Interviewer: An arginine on one of the target's loops meets a leucine, an aspartate and a glutamine of the starting minibinder. The target is a DUF1905 domain-containing protein from Propionibacteriales.

Target sequence: MKFTAELLATGKNTAGFEVPEPVVEALGGGARPKVSVTVNGFTFRTSIARMGGRYLLGVSADRRAEAGVAAGDVLEIDVELDTAPRELDLLHTHRAR

Starting binder: SEEVIRILRDALRDAQGARSLEDILDAVQKAYYEARAAGAEPRVLRALWDVFQEVMDEYNRLEGRYVAESVARERQKAVDVVEELLRELSQ

Co-folded model of the target and the binder:
């Protein structure tokens, strides 16, 4: 699903997109939906949290650097529910690092 | 107000007992919504909002991994914020 939003400074060192409520409802991922997000050609995994009547899709500093985006940028966001297994835990149970 | 103080005392207990970033997020989120419903001052709501965003940022950075050092650090952030609010409201 796609929408356009400004990357907001949500706190001193935090940033995220406000997700339209209809988009959150269409995703259907529960209280803190786990999502796959594509911005500026870069795809990453994150989650959406409801706080203060808003739905915020957080973008960590590492992800902002990788995507080449900053607070104040207006971007097209492509978001999907992330139903894939979180394979990082499997790698940590083996000698792969 | 006494109701906001009670909400924050409950949040302090919940945050101190948190064993995961999700526990911390749940404690702060509950406190935020209850305090808002109780008519808490904007500064109380802003402090709870800010720490929620910081913990949420770490939660997202880890992509679901459990990291004990992160949980301990983020727990202390939430505890510090709630204790400061309780101290200010008890003046």
């Amino acid at each position: 699903m796609k929408f356009t939003a400004e990357l907001l400074a949500t706190g001193k060192n935090t940033a995220g997109f406000e997700v339209p409520e209809p988009v959150v409802e269409a995703l259907g991922g529960g209280a803190r939906p786990k999502v796959s997000v594509t911005v500026n050609g870069f795809t990453f995994r994150t989650s959406i949290a409801r706080m203060g009547g808003r739905y915020l899709l957080g973008v960590s500093a590492d992800r902002r650097a990788e995507a080449g985006v900053a607070a104040g940028d207006v971007l097209e966001i492509d978001v999907e529910l992330d139903t894939a297994p979180r394979e990082l835990d499997l790698l940590h149970t083996h000698r792969a690092r | 107000s006494e109701e906001v103080i009670r909400i924050l005392r409950d949040a302090l207990r919940d945050a101190q007992g948190a064993r995961s970033l999700e526990d911390i997020l749940d404690a702060v989120q509950k406190a935020y919504y209850e305090a808002r419903a109780a008519g808490a001052e904007p500064r109380v709501l802003r402090a709870l909002w800010d720490v929620f965003q910081e913990v949420m940022d770490e939660y997202n950075r880890l992509e679901g991994r459990y990291v004990a050092e992160s949980v301990a650090r983020e727990r202390q952030k939430a505890v510090d914020v709630v204790e400061e609010l309780l101290r200010e409201l008890s003046q």

How does the binder sit?

Designer: Its second helix lies against that arginine, target R32, and target residues R50 to G52. Its third helix crosses the target's strands, and the following loop reaches target R45 and R63. All structures and effects on binding here are a model's predictions, presumably reasonable guesses, and none is measured. Each step is compared with the parent, the best design so far.

Interviewer: Binder Q29, in the second helix, hydrogen-bonds to target R32 and the backbone of R50. Does Q29→Y give better affinity than the parent has?

Designer: No, predicted affinity is far poorer, and the model finds no convincing pose. A rigid tyrosine probably cannot reproduce the bonds of glutamine's slender amide.

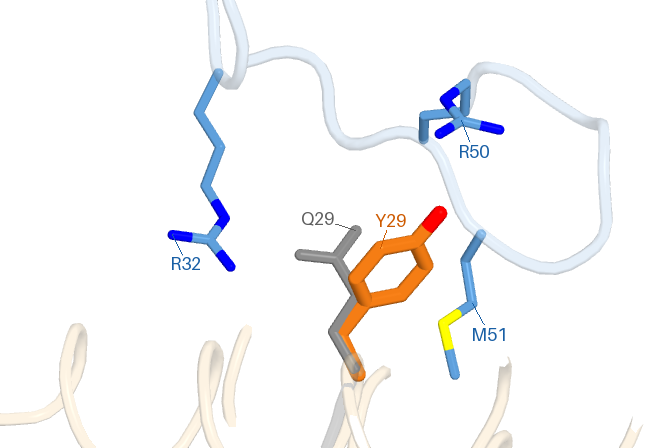
Q29→Y laid onto the parent's pose near target R32, R50 and M51, with the old side chain gray, the new one orange and target residues blue. Dashes in these pictures mark polar contacts in a single prediction; some don't hold up in repeat predictions, and the text doesn't count them.

Interviewer: On the same helix, binder L25 rests against target R32. Is complex formation favored or disfavored by L25→F?

Designer: Strongly disfavored in the prediction, with no reliable placement. Aromatic rings can stack on arginine, but this space may suit only the smaller leucine.

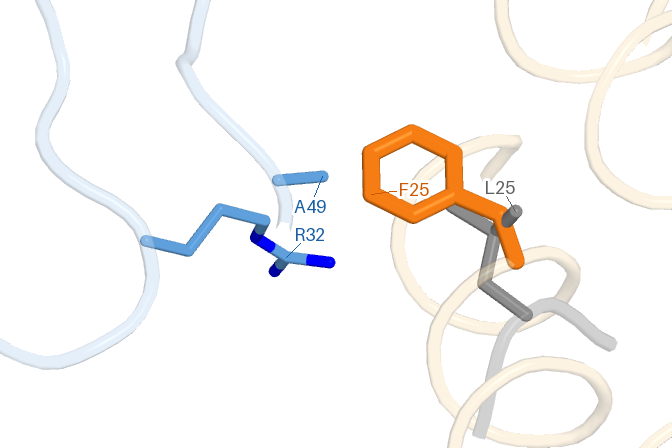
L25→F with target R32 and A49.

Interviewer: Binder D57, in the third helix, touches target T14 and S60. Does the D57→S version bind better than the parent?

Designer: No, computed binding declines sharply and the pose becomes uncertain. Serine is shorter and uncharged, so it may lose both reach and attraction to this arginine-rich face.

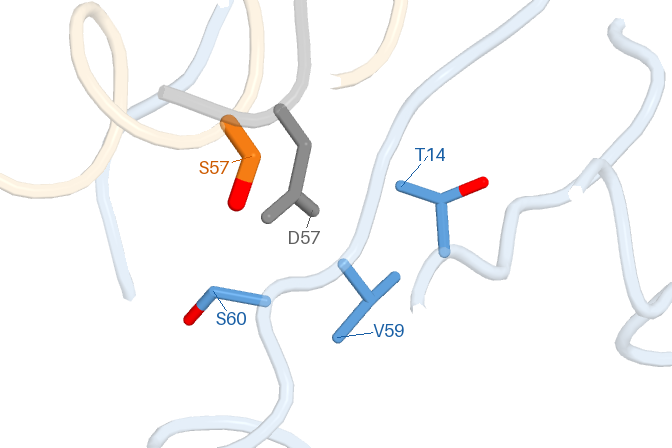
D57→S with target T14, V59 and S60.

Interviewer: One turn back, binder Q53 lies against target T10 and T14. Is binding preserved, improved or reduced following Q53→T?

Designer: Reduced, the model predicts, and it cannot place the binder confidently. Threonine may be too short for that loop, and its branching is less comfortable in a helix.

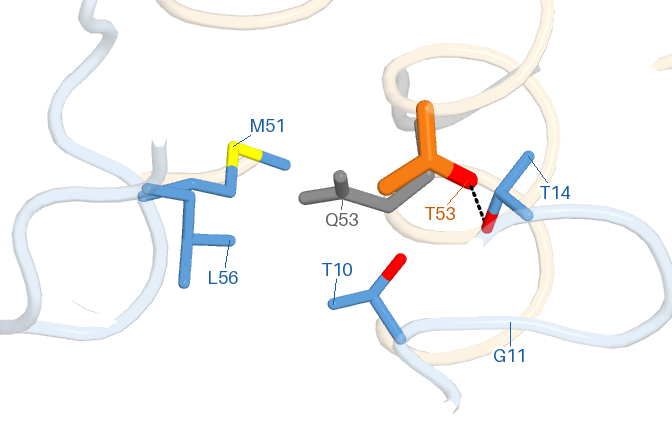
Q53→T with target T10, G11, T14, M51 and L56.

Interviewer: Back to binder Q29, which bridges target R32 and the R50 backbone. Does Q29→S bring better affinity?

Designer: No, expected affinity is much poorer, with no dependable pose. Since both a larger and a smaller side chain lose, glutamine's particular reach and bonding seem to matter.

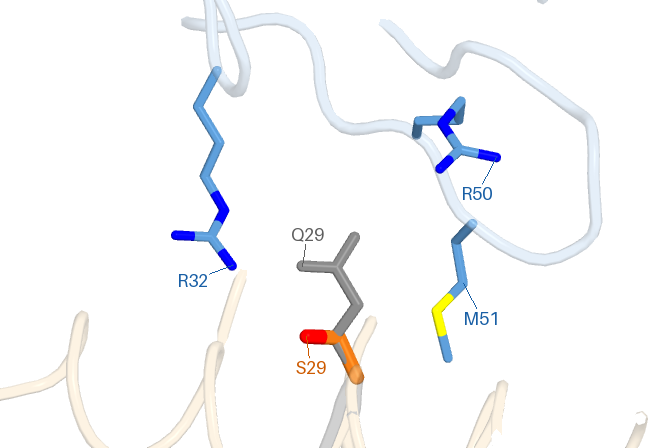
Q29→S laid onto the parent's pose near target R32, R50 and M51.

Interviewer: Binder Y59, in the third helix, hydrogen-bonds to target K34. Does Y59→K favor or disfavor the complex?

Designer: It heavily disfavors the modelled complex, leaving no clear docking position. A lysine facing another lysine plausibly brings repulsion.

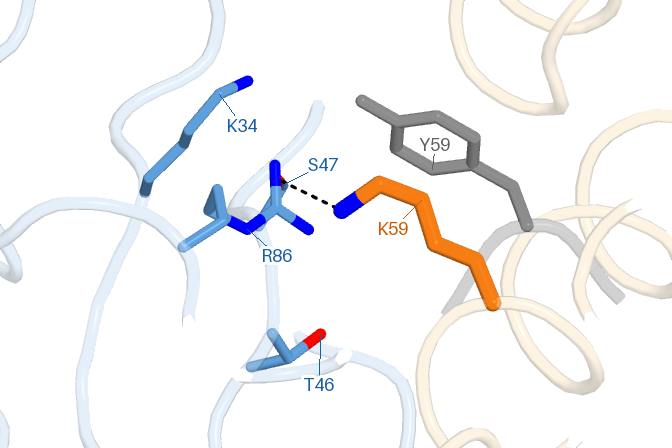
Y59→K with target K34, T46, S47 and R86.

Interviewer: Binder D26, in the second helix, forms a salt bridge with target R32. Compared with the parent, has binding improved with D26→Q?

Designer: No, predicted binding falls steeply, and no trustworthy pose emerges. Glutamine can hydrogen-bond but has no charge, which suggests that the arginine needs an acidic partner.

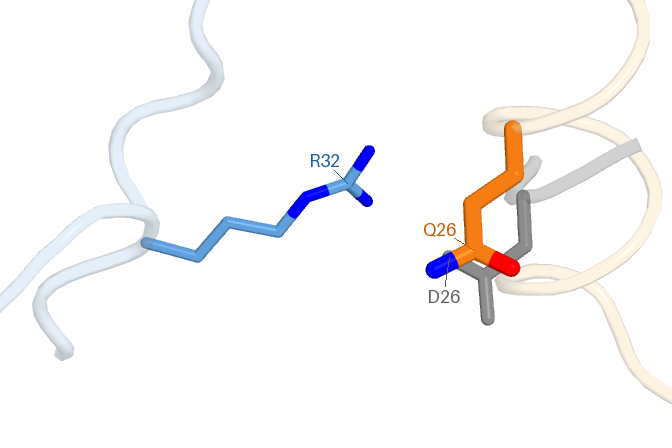
D26→Q with target R32.

Interviewer: Further along, binder Y33 hydrogen-bonds to the backbone of target G52. Does Y33→D preserve, improve or reduce binding?

Designer: It improves predicted binding, and this becomes the parent. D33 keeps the bond to the G52 backbone and binder R36 gains one there, while binder D57 loses touch with target T14. The smaller residue may let R36 approach, and its charge may suit the basic target.

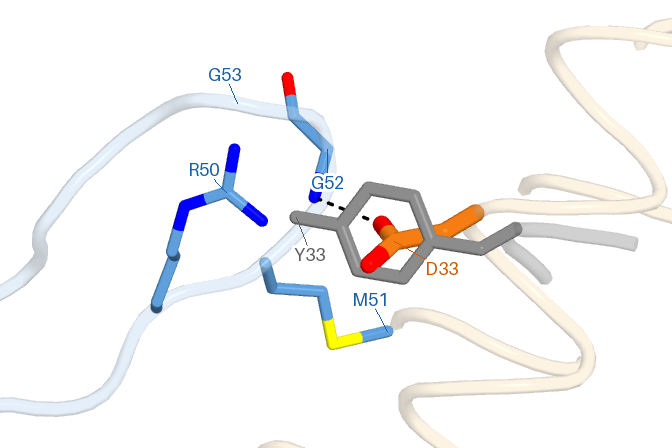
Y33→D with target R50, M51, G52 and G53.

Interviewer: Binder G64, in the loop after the third helix, only grazes target R86. Does G64→W give better affinity than this parent has?

Designer: Yes, far better predicted affinity, so the swap is carried forward. The tryptophan settles against target K34, R45, T46 and D82, probably covering surface that glycine leaves bare, including the greasy stems of lysine and arginine. Elsewhere, binder L25 gains a backbone bond to target R32, and binder D57 regains target T14. Binder D33, M56 and Y59 lose their contacts with target G52, S47 and K34, respectively.

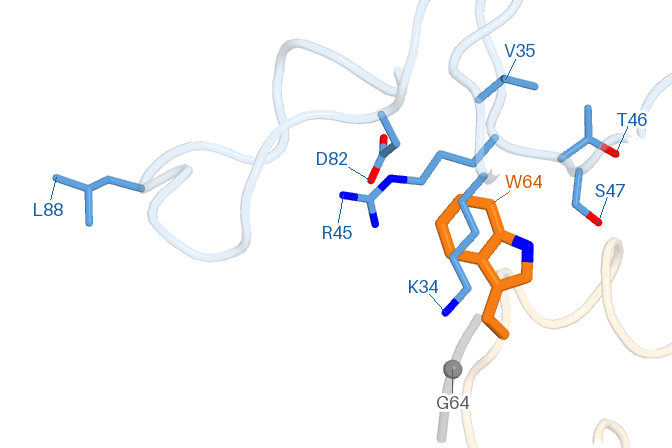
G64→W with target K34, V35, R45, T46, S47, D82 and L88.

Interviewer: Binder M56, in the third helix, sits on target A49. Is complex formation favored or disfavored by M56→F?

Designer: Strongly favored in the model, making this the new parent. The ring spans target S47, I48 and A49, and likely covers that strand more fully than flexible methionine does. Binder D33 recovers its bond to target G52 and binder Q53 gains one to target T10, while the backbone bond from binder L25 goes.

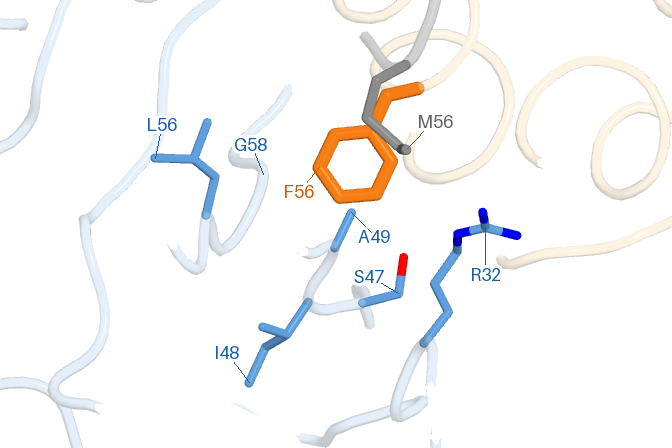
M56→F with target R32, S47, I48, A49, L56 and G58.

Interviewer: Next door, binder D57 is against target T14 and S60. Does the D57→Y version improve on the parent?

Designer: No, computed binding declines. Tyrosine touches the same residues, so the contacts don't explain it. Both serine and tyrosine remove the negative charge, which may be the common cost.

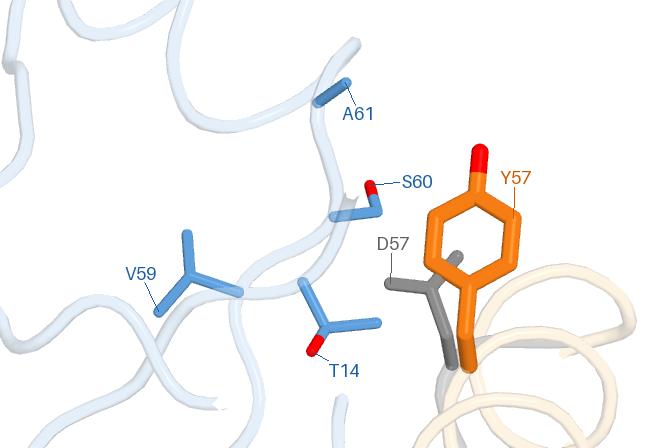
D57→Y with target T14, V59, S60 and A61.

Interviewer: Binder R65, in the loop, has no lasting contact with the target. Is binding preserved, improved or reduced following R65→L?

Designer: Preserved, by prediction, and the parent stays. Leucine finds no stable partner either, so this position probably contributes little.

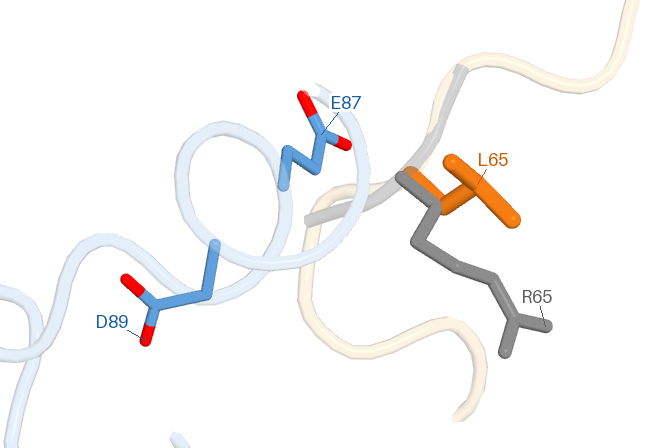
R65→L with target E87 and D89.

Interviewer: In that loop, binder E63 lies along target R45 and forms salt bridges with R45 and R63. Does E63→T give better affinity?

Designer: No, modelled affinity is far poorer. Threonine holds on to nothing, presumably being too short and lacking the charge. Binder N60 also loses its packing against target T46, and binder W64 against target D82, although binder Y59 now touches target R32.

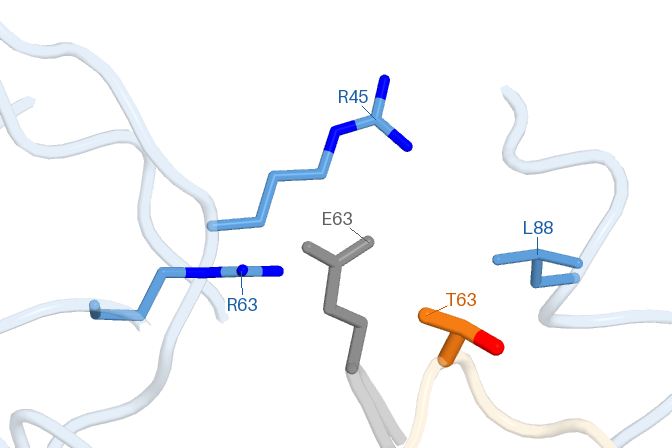
E63→T with target R45, R63 and L88.

Interviewer: Binder Y32, in the second helix, leans on target M51 and G52. Is the complex favored or disfavored by Y32→K?

Designer: Strongly disfavored, according to the prediction. Lysine makes no persistent contact. Binder Q29 slips off target M51, and binder D33 and R36 lose target G52, though binder W64 picks up target S47. The ring probably provides a flat, nonpolar support that a charged chain cannot.

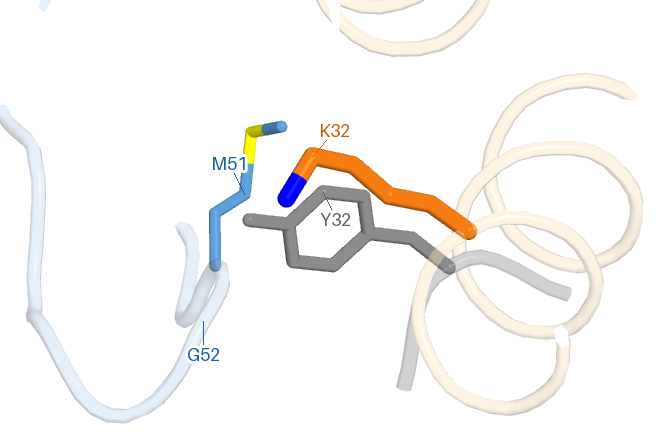
Y32→K with target M51 and G52.

Interviewer: One turn on, binder R36 touches target G52. Is binding improved over the parent with R36→H?

Designer: No, expected binding is on a par, and the parent stays. Histidine loses the contact, which suggests it is worth little in this design.

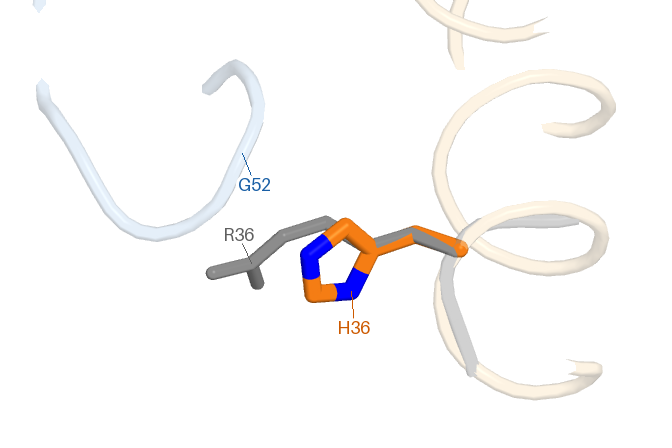
R36→H with target G52.

Interviewer: Return to binder R65, with no settled partner. Does R65→Y preserve, improve or reduce binding?

Designer: It preserves predicted binding, so arginine remains. Tyrosine hydrogen-bonds to target R45 and D89 and rests against D89, yet that brings no clear gain. Perhaps bonds at this edge merely replace bonds to water.

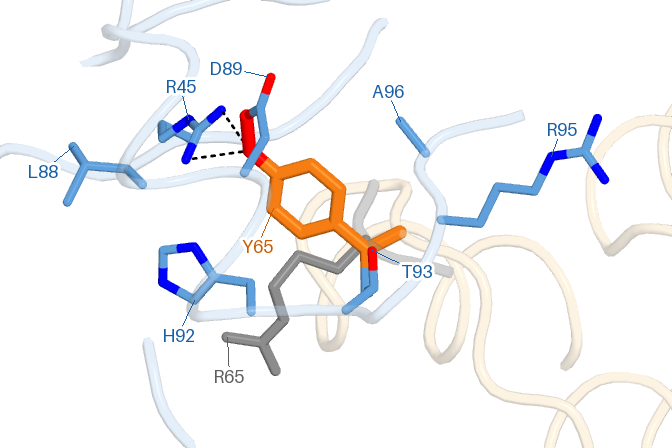
R65→Y with target R45, L88, D89, H92, T93, R95 and A96.

Interviewer: And binder Y32, against target M51 and G52: does Y32→F give better affinity than the parent has?

Designer: No, computed affinity is about equal, and tyrosine is kept. Phenylalanine covers the same residues. Taken with the lysine result, that suggests the ring matters and the hydroxyl is dispensable.

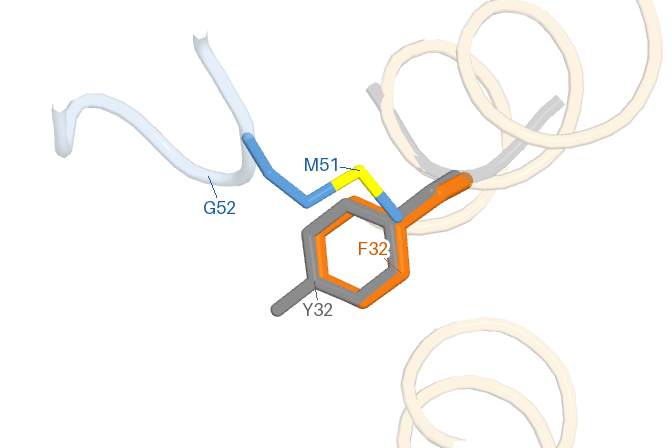
Y32→F with target M51 and G52.

Interviewer: Which design comes out best overall?

Designer: The one carrying Y33→D, G64→W and M56→F. Its predicted binding is far better than the starting binder's, and its interface is modelled with confidence.

Final binder: SEEVIRILRDALRDAQGARSLEDILDAVQKAYDEARAAGAEPRVLRALWDVFQEVFDEYNRLEWRYVAESVARERQKAVDVVEELLRELSQ

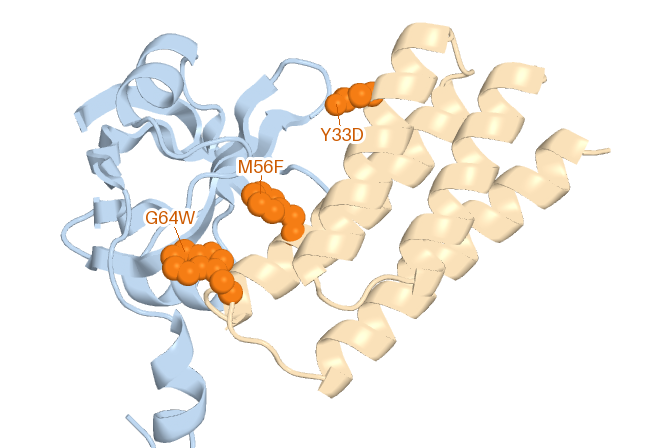
The whole final complex, with the target pale blue, the binder pale orange and the side chains that differ from the start as orange spheres.

Interviewer: So what does this target want from a binder?

Designer: The predictions favor acids facing its arginines, with binder D26 at target R32 and binder E63 at target R45 and R63. They also favor aspartate at binder positions 33 and 57.

They favor aromatic rings on the target's exposed surfaces: binder W64 over target K34, R45, T46 and D82, binder F56 along target S47 to A49, and tyrosine or phenylalanine at binder position 32 against target M51 and G52. Binder L25 and Q29 appear to need their particular shapes beside target R32, and binder Q53 its reach toward target T10 and T14. Binder W49, F52 and N60 also line the interface, but no swap tests them.

The predictions argue against neutralizing those acids, shortening those glutamines, or putting lysine at binder positions 32 or 59. Extra bulk is no general remedy, since rings lose at binder positions 25, 29 and 57. Binder positions 36 and 65 tolerate the swaps tried, and show that losing or adding a contact need not change predicted binding.